Mutating a nanobody against a cyclophilin TM1367-like protein

The target was a cyclophilin TM1367-like domain-containing protein from Alphaproteobacteria: MARIRFDFGSQTLDAILLDGPTAEAVAAALPFSAAVLTWGEEVYFEVPVKAAREPEARVVVTAGEIVYWPEGPAIAIGYGRTPISRDGEIRLAAPCNLFARAEGDVRTLATVAPGTRVTVTRLD

The starting nanobody, numbered sequentially rather than by an antibody scheme: QLQLVESGGGLVQPGGSLRLSCEASGFTFRVLIDAWYRQAPGKQRELVAFISSDDDTDYADSVKGRFTISRDNAKNTVYLQMNSLRPEDTAIYYCAKVGLGRNLRLMIYWGKGTPVTVSS

Modelled complex:
């Protein structure tokens, strides 16, 4: 299984790429870097990846699910409540494609400040 | 100036109905979601209903079948029709907009709130 690393400088998060056209598009664009934005307990950042919204795109995710937002285009990693969450859910601002699963605890992203540089690379 | 003004709240008996309105002015950003939230005394603010720019809707389980969110874009107004009201619906109701600003910055804007009391 293909693995990727999100390197935020002070910490990293590794993830496993899922099967599908979004994961393939992300892998083909690696490596890339961006400045992080936050929205509640979510980090997101613009990516040089073009992919269509998948039929299975979803608005609510669970911790560890990593998604692609076609209109950004952006990658988003929710680790808790956003400003529009109900009942402790991780709720995104738009339907997004699930393309990867985190291998580590995404709640560590709580320490990532807006403006932090993230670098995304392929691992073997 | 960006403003959201709620109206239509008040005191109503159980089983009654109210229609809340949220009139918007001064918006210059792309709106992704219009929503209604509520906050009961001693509780956290909770999402009640939302409507996306594509007219997809969702509701809290506690209000499904009783509340309807709608939007009139010509009037820049979002509505919450509340039917079959119960005492547990007593709260301050807030309208909100999720917008997309420059450089992908997501933002949420809140109205001041309108109180709703459901009591015999």

All structures and outcomes here were computed from predictions of the interface, and none was measured.

1. The first candidate carried I33L, in CDR1, where Ile33 rested against target Ala93. With I33L, the binder was predicted to grip the target about the same. Leucine leaned on target Ile84 instead, apparently trading one hydrophobic contact for another. The starting sequence remained the working design.

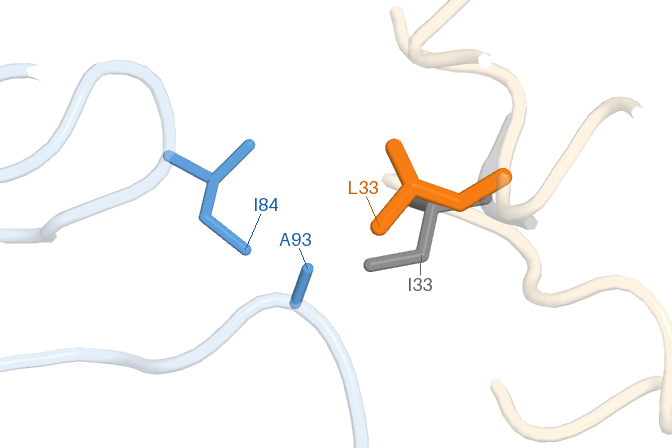
I33L beside target Ile84 and Ala93, with the old side chain gray, the new one orange and target residues blue. In every panel, a dashed line is a polar contact in that particular model; the discussion ignores those that don't recur across predictions.

2. L106V shortened a CDR3 leucine that sat among target Trp39, Tyr44, Trp69 and Ala93. The variant was modelled to engage about as strongly as the working design and was set aside. Valine lost Ala93 but kept the aromatic contacts and a backbone hydrogen bond to Tyr44. A new salt bridge between binder Arg30 and target Glu71 may have offset the loss.

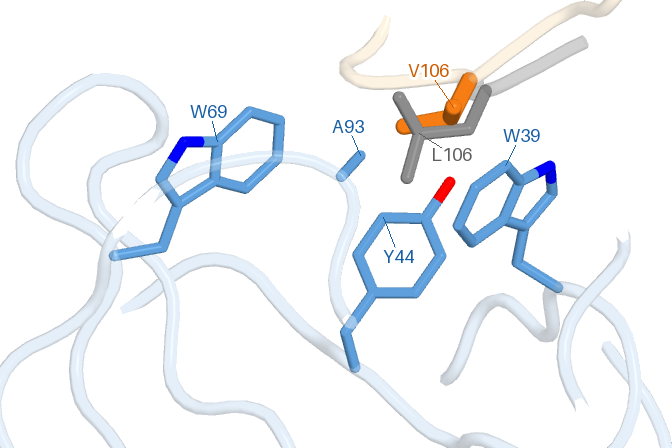
L106V among target Trp39, Tyr44, Trp69 and Ala93.

3. L32V changed a CDR1 residue that grazed target Trp69 and Ala93. Predicted binding after L32V was reduced, and the mutation was dropped. Valine no longer reached Trp69, and binder Asp54 came near the like-charged target Glu71. Either could have contributed.

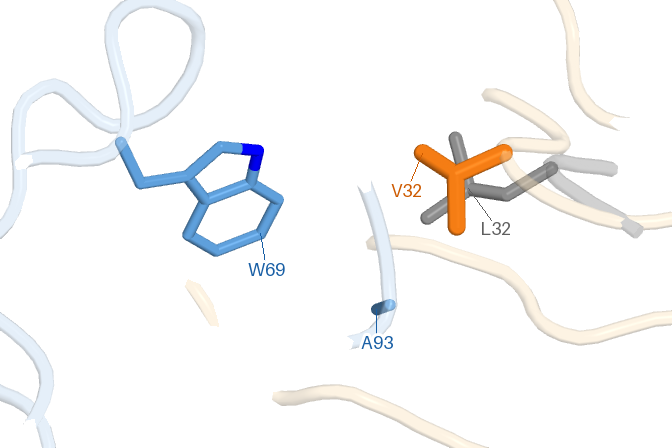
L32V near target Trp69 and Ala93.

4. L104M replaced a CDR3 leucine that lay against target Glu46 and Gly72, its backbone hydrogen-bonded to Tyr44. Afterward, the binder was expected to hold on about as tightly as the working design. Methionine kept those contacts and added target Ala74, seemingly too little to matter, so leucine stayed.

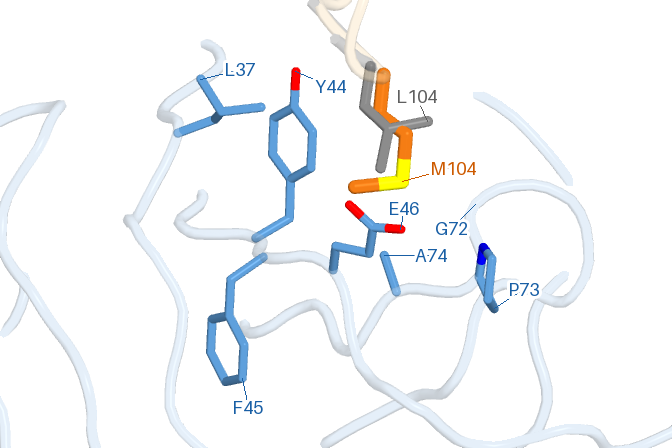
L104M with target Leu37, Tyr44, Glu46, Gly72 and Ala74.

5. L100Q/L104P changed that same leucine along with CDR3 Leu100, which touched target Trp69. With both mutations, the modelled binder appeared to bind more tightly, and it became the working design. Gln100 kept the Trp69 contact and hydrogen-bonded to the backbone of target Glu71. Pro104 gave up the backbone bond to target Tyr44 but nestled against that residue. The new polar contact or a stiffer loop may have helped, though neither mutation was tested alone.

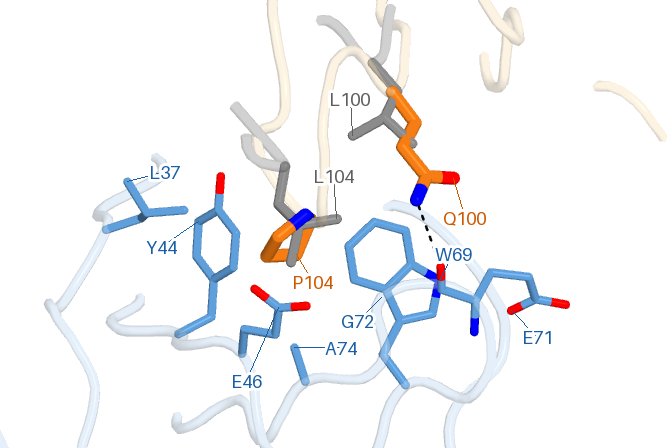
L100Q/L104P with target Tyr44, Glu46, Trp69, Glu71 and Gly72.

6. D58I/Y59E altered CDR2, where Asp58 formed salt bridges with target Arg86 and Arg91, and Tyr59 brushed Arg86. This binder was predicted to grip about the same and was not kept. Ile58 lay against both arginines, Glu59 stayed marginal, and binder Asp61 lost its salt bridge to Arg86. Packing, plus the removal of an acid near target Glu89, may have balanced the lost charge pairs.

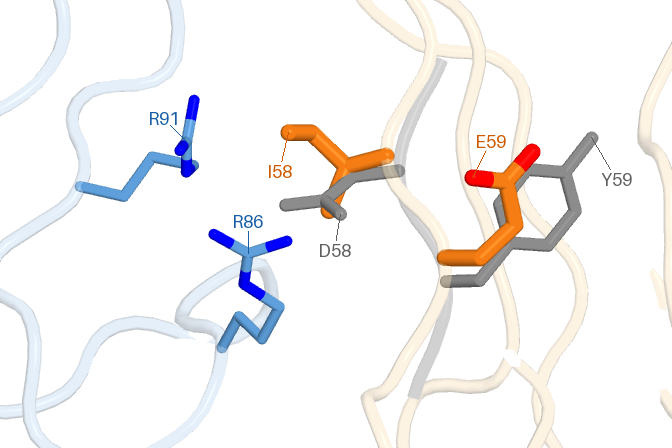
D58I/Y59E beside target Arg86 and Arg91.

7. R30Y/P104L replaced CDR1 Arg30, in faint contact with target Glu71, and Pro104, which met target Tyr44, Glu46 and Gly72. The variant was computed to engage less strongly than the working design and was discarded. Leu104 regained its backbone bond to Tyr44, but Tyr30 found no lasting partner and binder Gln100 lost its bond to Glu71. Proline may have helped position Gln100, although the tyrosine could also have been responsible.

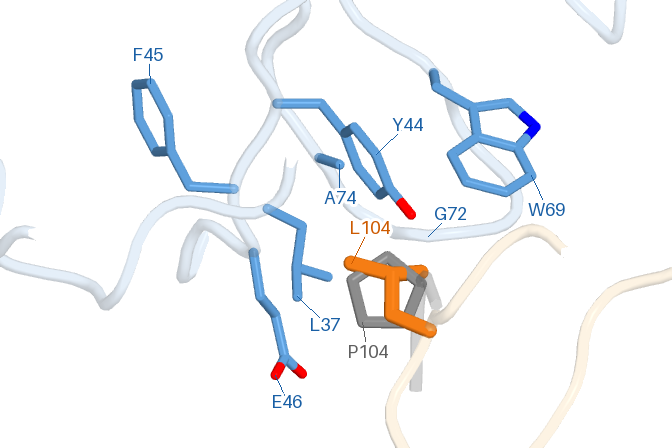
P104L with target Tyr44, Glu46, Trp69 and Gly72.

8. I33Q/R105K changed Ile33, by then resting on target Ile84, and CDR3 Arg105, which lay along target Leu37. Predicted binding was sharply reduced, so the working design stood. Gln33 left Ile84 to hydrogen-bond with the backbone of target Ala93, while Lys105 only skimmed Leu37 and Tyr44. The new bond probably could not repay the lost nonpolar packing, but the cost could not be assigned to either site.

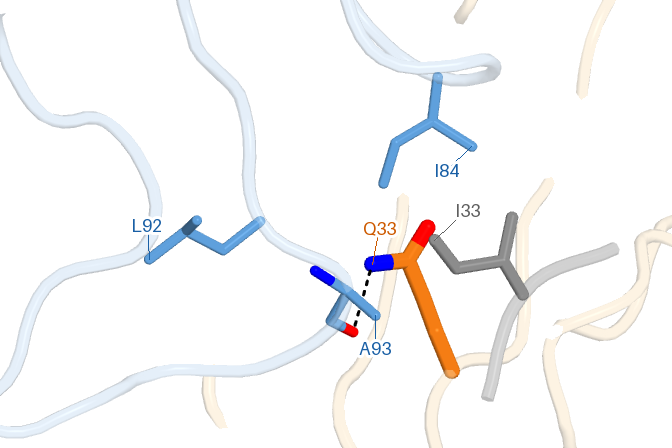
I33Q near target Ile84, Leu92 and Ala93.

9. D58T/N103Q removed the aspartate paired with target Arg86 and Arg91 and lengthened CDR3 Asn103, which just reached target Gly72. The binder was predicted to hold on far more loosely than the working design, and both mutations were dropped. It could not be placed reliably on the target, so there were no contacts to explain the result.

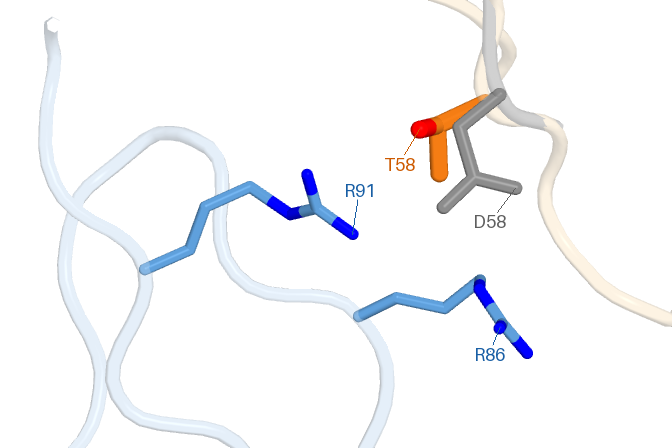
D58T laid onto the earlier design's pose, beside target Arg86 and Arg91.

10. D58N/I108D neutralized that same aspartate and put an acid in place of CDR3 Ile108, which touched target Pro83. In the prediction, this candidate appeared to bind more tightly, and it became the working design. Asn58 hydrogen-bonded to target Arg86, Asp108 hydrogen-bonded to target Trp39, and binder Phe50 gained contact with target Ile84. The indole NH of tryptophan suits a carboxylate, and asparagine avoids repelling target Glu89, so either mutation might have helped.

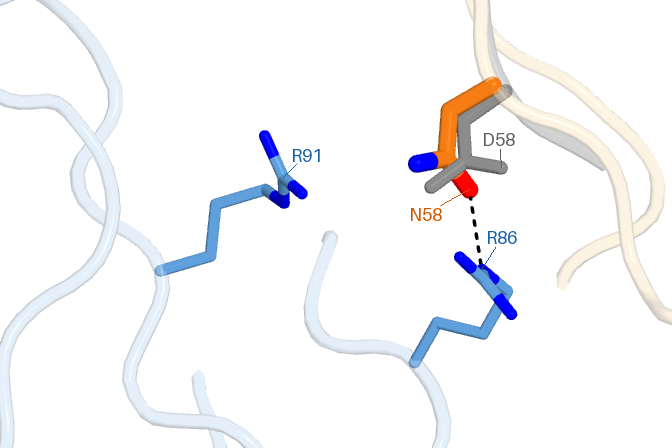
D58N beside target Arg86 and Arg91.

11. V98Y/P104I changed CDR3 Val98, which touched target Trp39, and Pro104, then in contact with target Tyr44, Glu46, Trp69, Gly72 and Ala74. The predicted grip was about the same, and the pair was not adopted. Tyr98 added target Pro83 and Ile84, while Ile104 exchanged Trp69 and Ala74 for target Leu37 and Phe45. Binder Asp108 lost its bond to Trp39, perhaps cancelling any gain from packing.

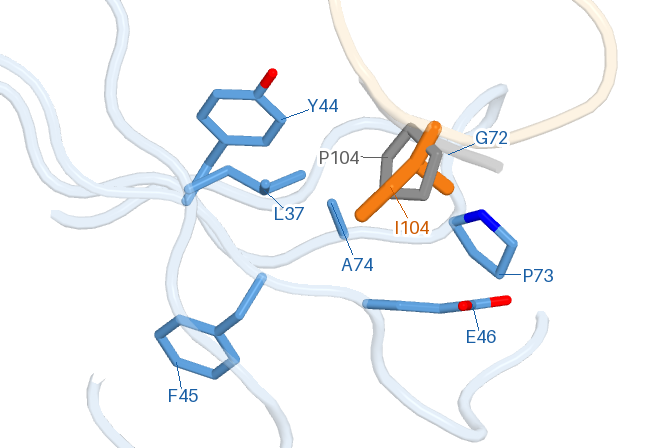
P104I with target Leu37, Tyr44, Phe45, Glu46 and Gly72.

12. D108K reversed the charge of the residue hydrogen-bonded to target Trp39. The variant was modelled to engage far less strongly than the working design and was rejected. The binder shifted, Lys108 formed salt bridges with target Glu54 and Glu56, and binder Pro104 came away from target Tyr44. Lysine cannot accept the tryptophan's hydrogen bond, and its new partners may have drawn the loop out of position.

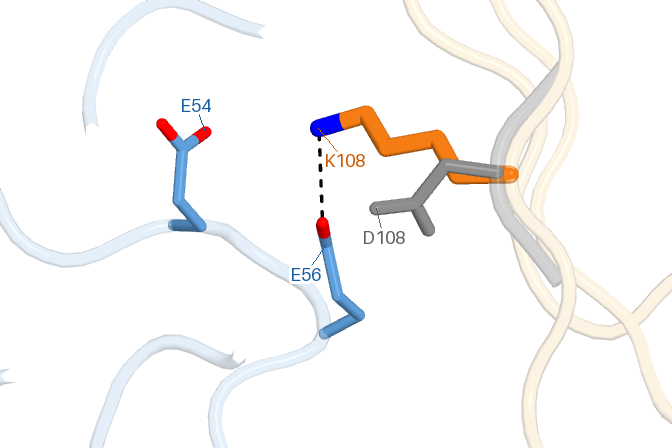
D108K near target Glu54 and Glu56, with the old binder laid onto the new pose.

13. N103G removed a CDR3 side chain that lightly touched target Glu46 and Gly72. Predicted binding improved, making this the working design. Gly103 merely grazed Gly72, so contacts did not explain the gain. Glycine may have eased a backbone turn beside binder Pro104.

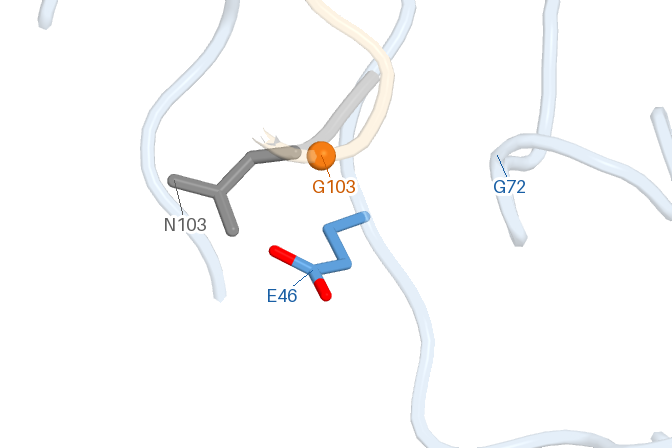
N103G near target Glu46 and Gly72.

14. D54E lengthened a CDR2 acid that only just met target Pro95. The binder was expected to hold on about as tightly as the working design, which was retained. Glu54 made no consistent contact, suggesting a peripheral position.

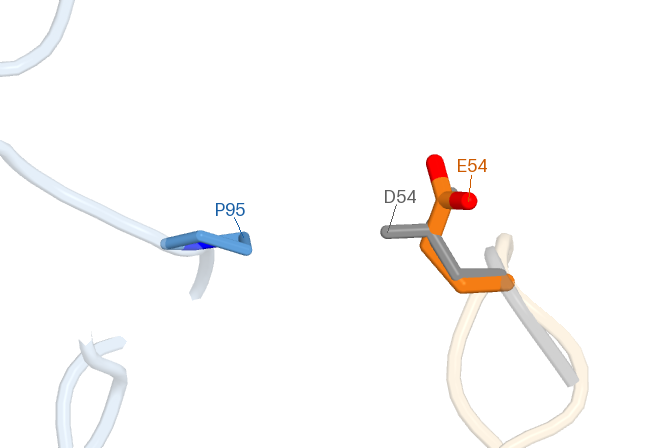
D54E near target Pro95.

15. T28V/S53D changed a CDR1 and a CDR2 residue, neither in regular contact with the target. The modelled binder appeared to bind just as tightly, and the pair was left out. The new side chains also stayed clear of the target, which probably explained the result.

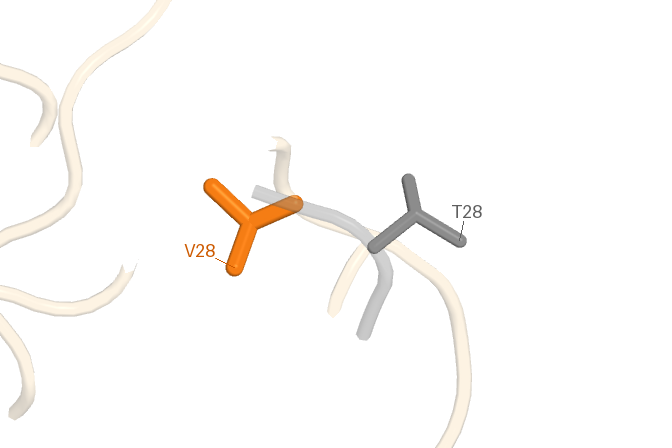
T28V, with no target residue close enough to draw.

16. D56E extended another CDR2 acid that lacked a stable target partner. The binder was predicted to grip about the same, so aspartate stayed. Glu56 found no partner either, and with the charge conserved there was presumably little to change.

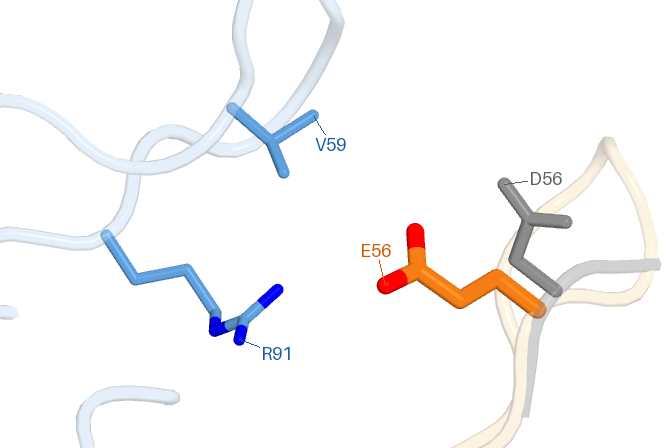
D56E with target Val59 and Arg91.

17. T28V was tried alone, at a CDR1 threonine outside the interface. The variant was computed to engage about as strongly as the working design and was not kept. Val28 stayed off the target, and a new contact between binder Arg30 and target Glu71 brought no evident benefit.

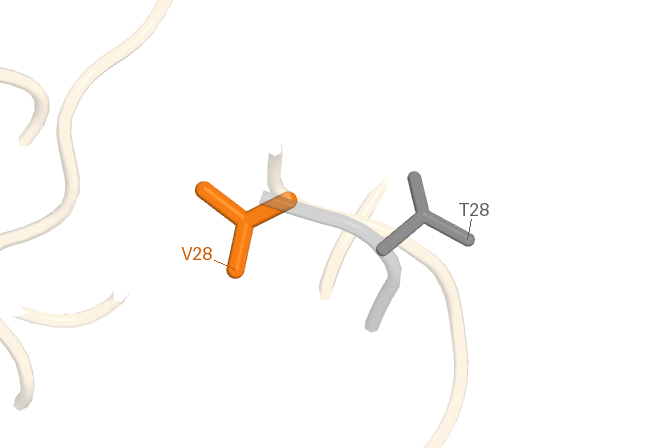
T28V alone, with no target residue near enough to show.

The best design was candidate 13, carrying D58N/L100Q/N103G/L104P/I108D. It was predicted to bind far better than the starting nanobody, with a confidently modelled interface.

Its sequence: QLQLVESGGGLVQPGGSLRLSCEASGFTFRVLIDAWYRQAPGKQRELVAFISSDDDTNYADSVKGRFTISRDNAKNTVYLQMNSLRPEDTAIYYCAKVGQGRGPRLMDYWGKGTPVTVSS

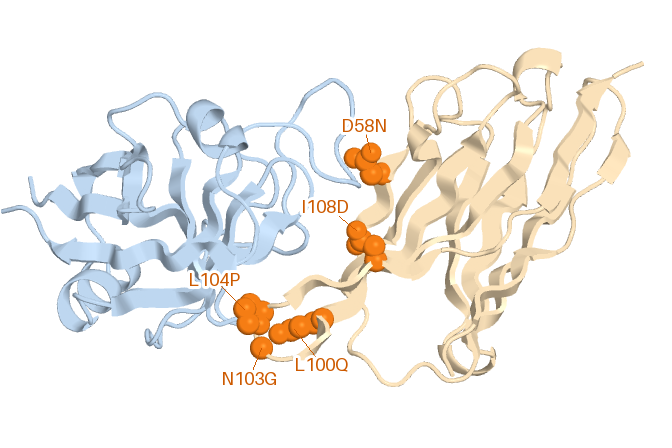
The final complex, with the target pale blue, the binder pale orange and side chains that differ from the start as orange spheres.

The predictions favored a CDR3 that covered the target's aromatic patch of Trp39, Tyr44 and Trp69. Binder Leu106 sat at its center, where valine was also tolerated, supported by Val98 and by CDR1 Leu32. Around this nonpolar core, the preferred loop had Gln100 bonding to the backbone of target Glu71, Asp108 bonding to target Trp39, and glycine and proline at 103 and 104. Of the retained mutations, only N103G produced its gain in a single-mutation candidate.

The target loop around Pro83 to Arg91 provided a second anchor. There the models favored hydrophobic binder residues at 33, 47 and 50 against target Ile84, with binder Tyr37 bonding to the backbone of target Pro83. Binder Asn58, Asp61 and the Tyr59 backbone held target Arg86, and position 58 did not need a charge.

The predictions argued against lysine at binder position 108 and against shortening Leu32 to valine. They also disfavored R30Y/P104L, I33Q/R105K and D58T/N103Q, each judged only as a pair. The mutations tried at peripheral positions 28, 53, 54 and 56 made little predicted difference.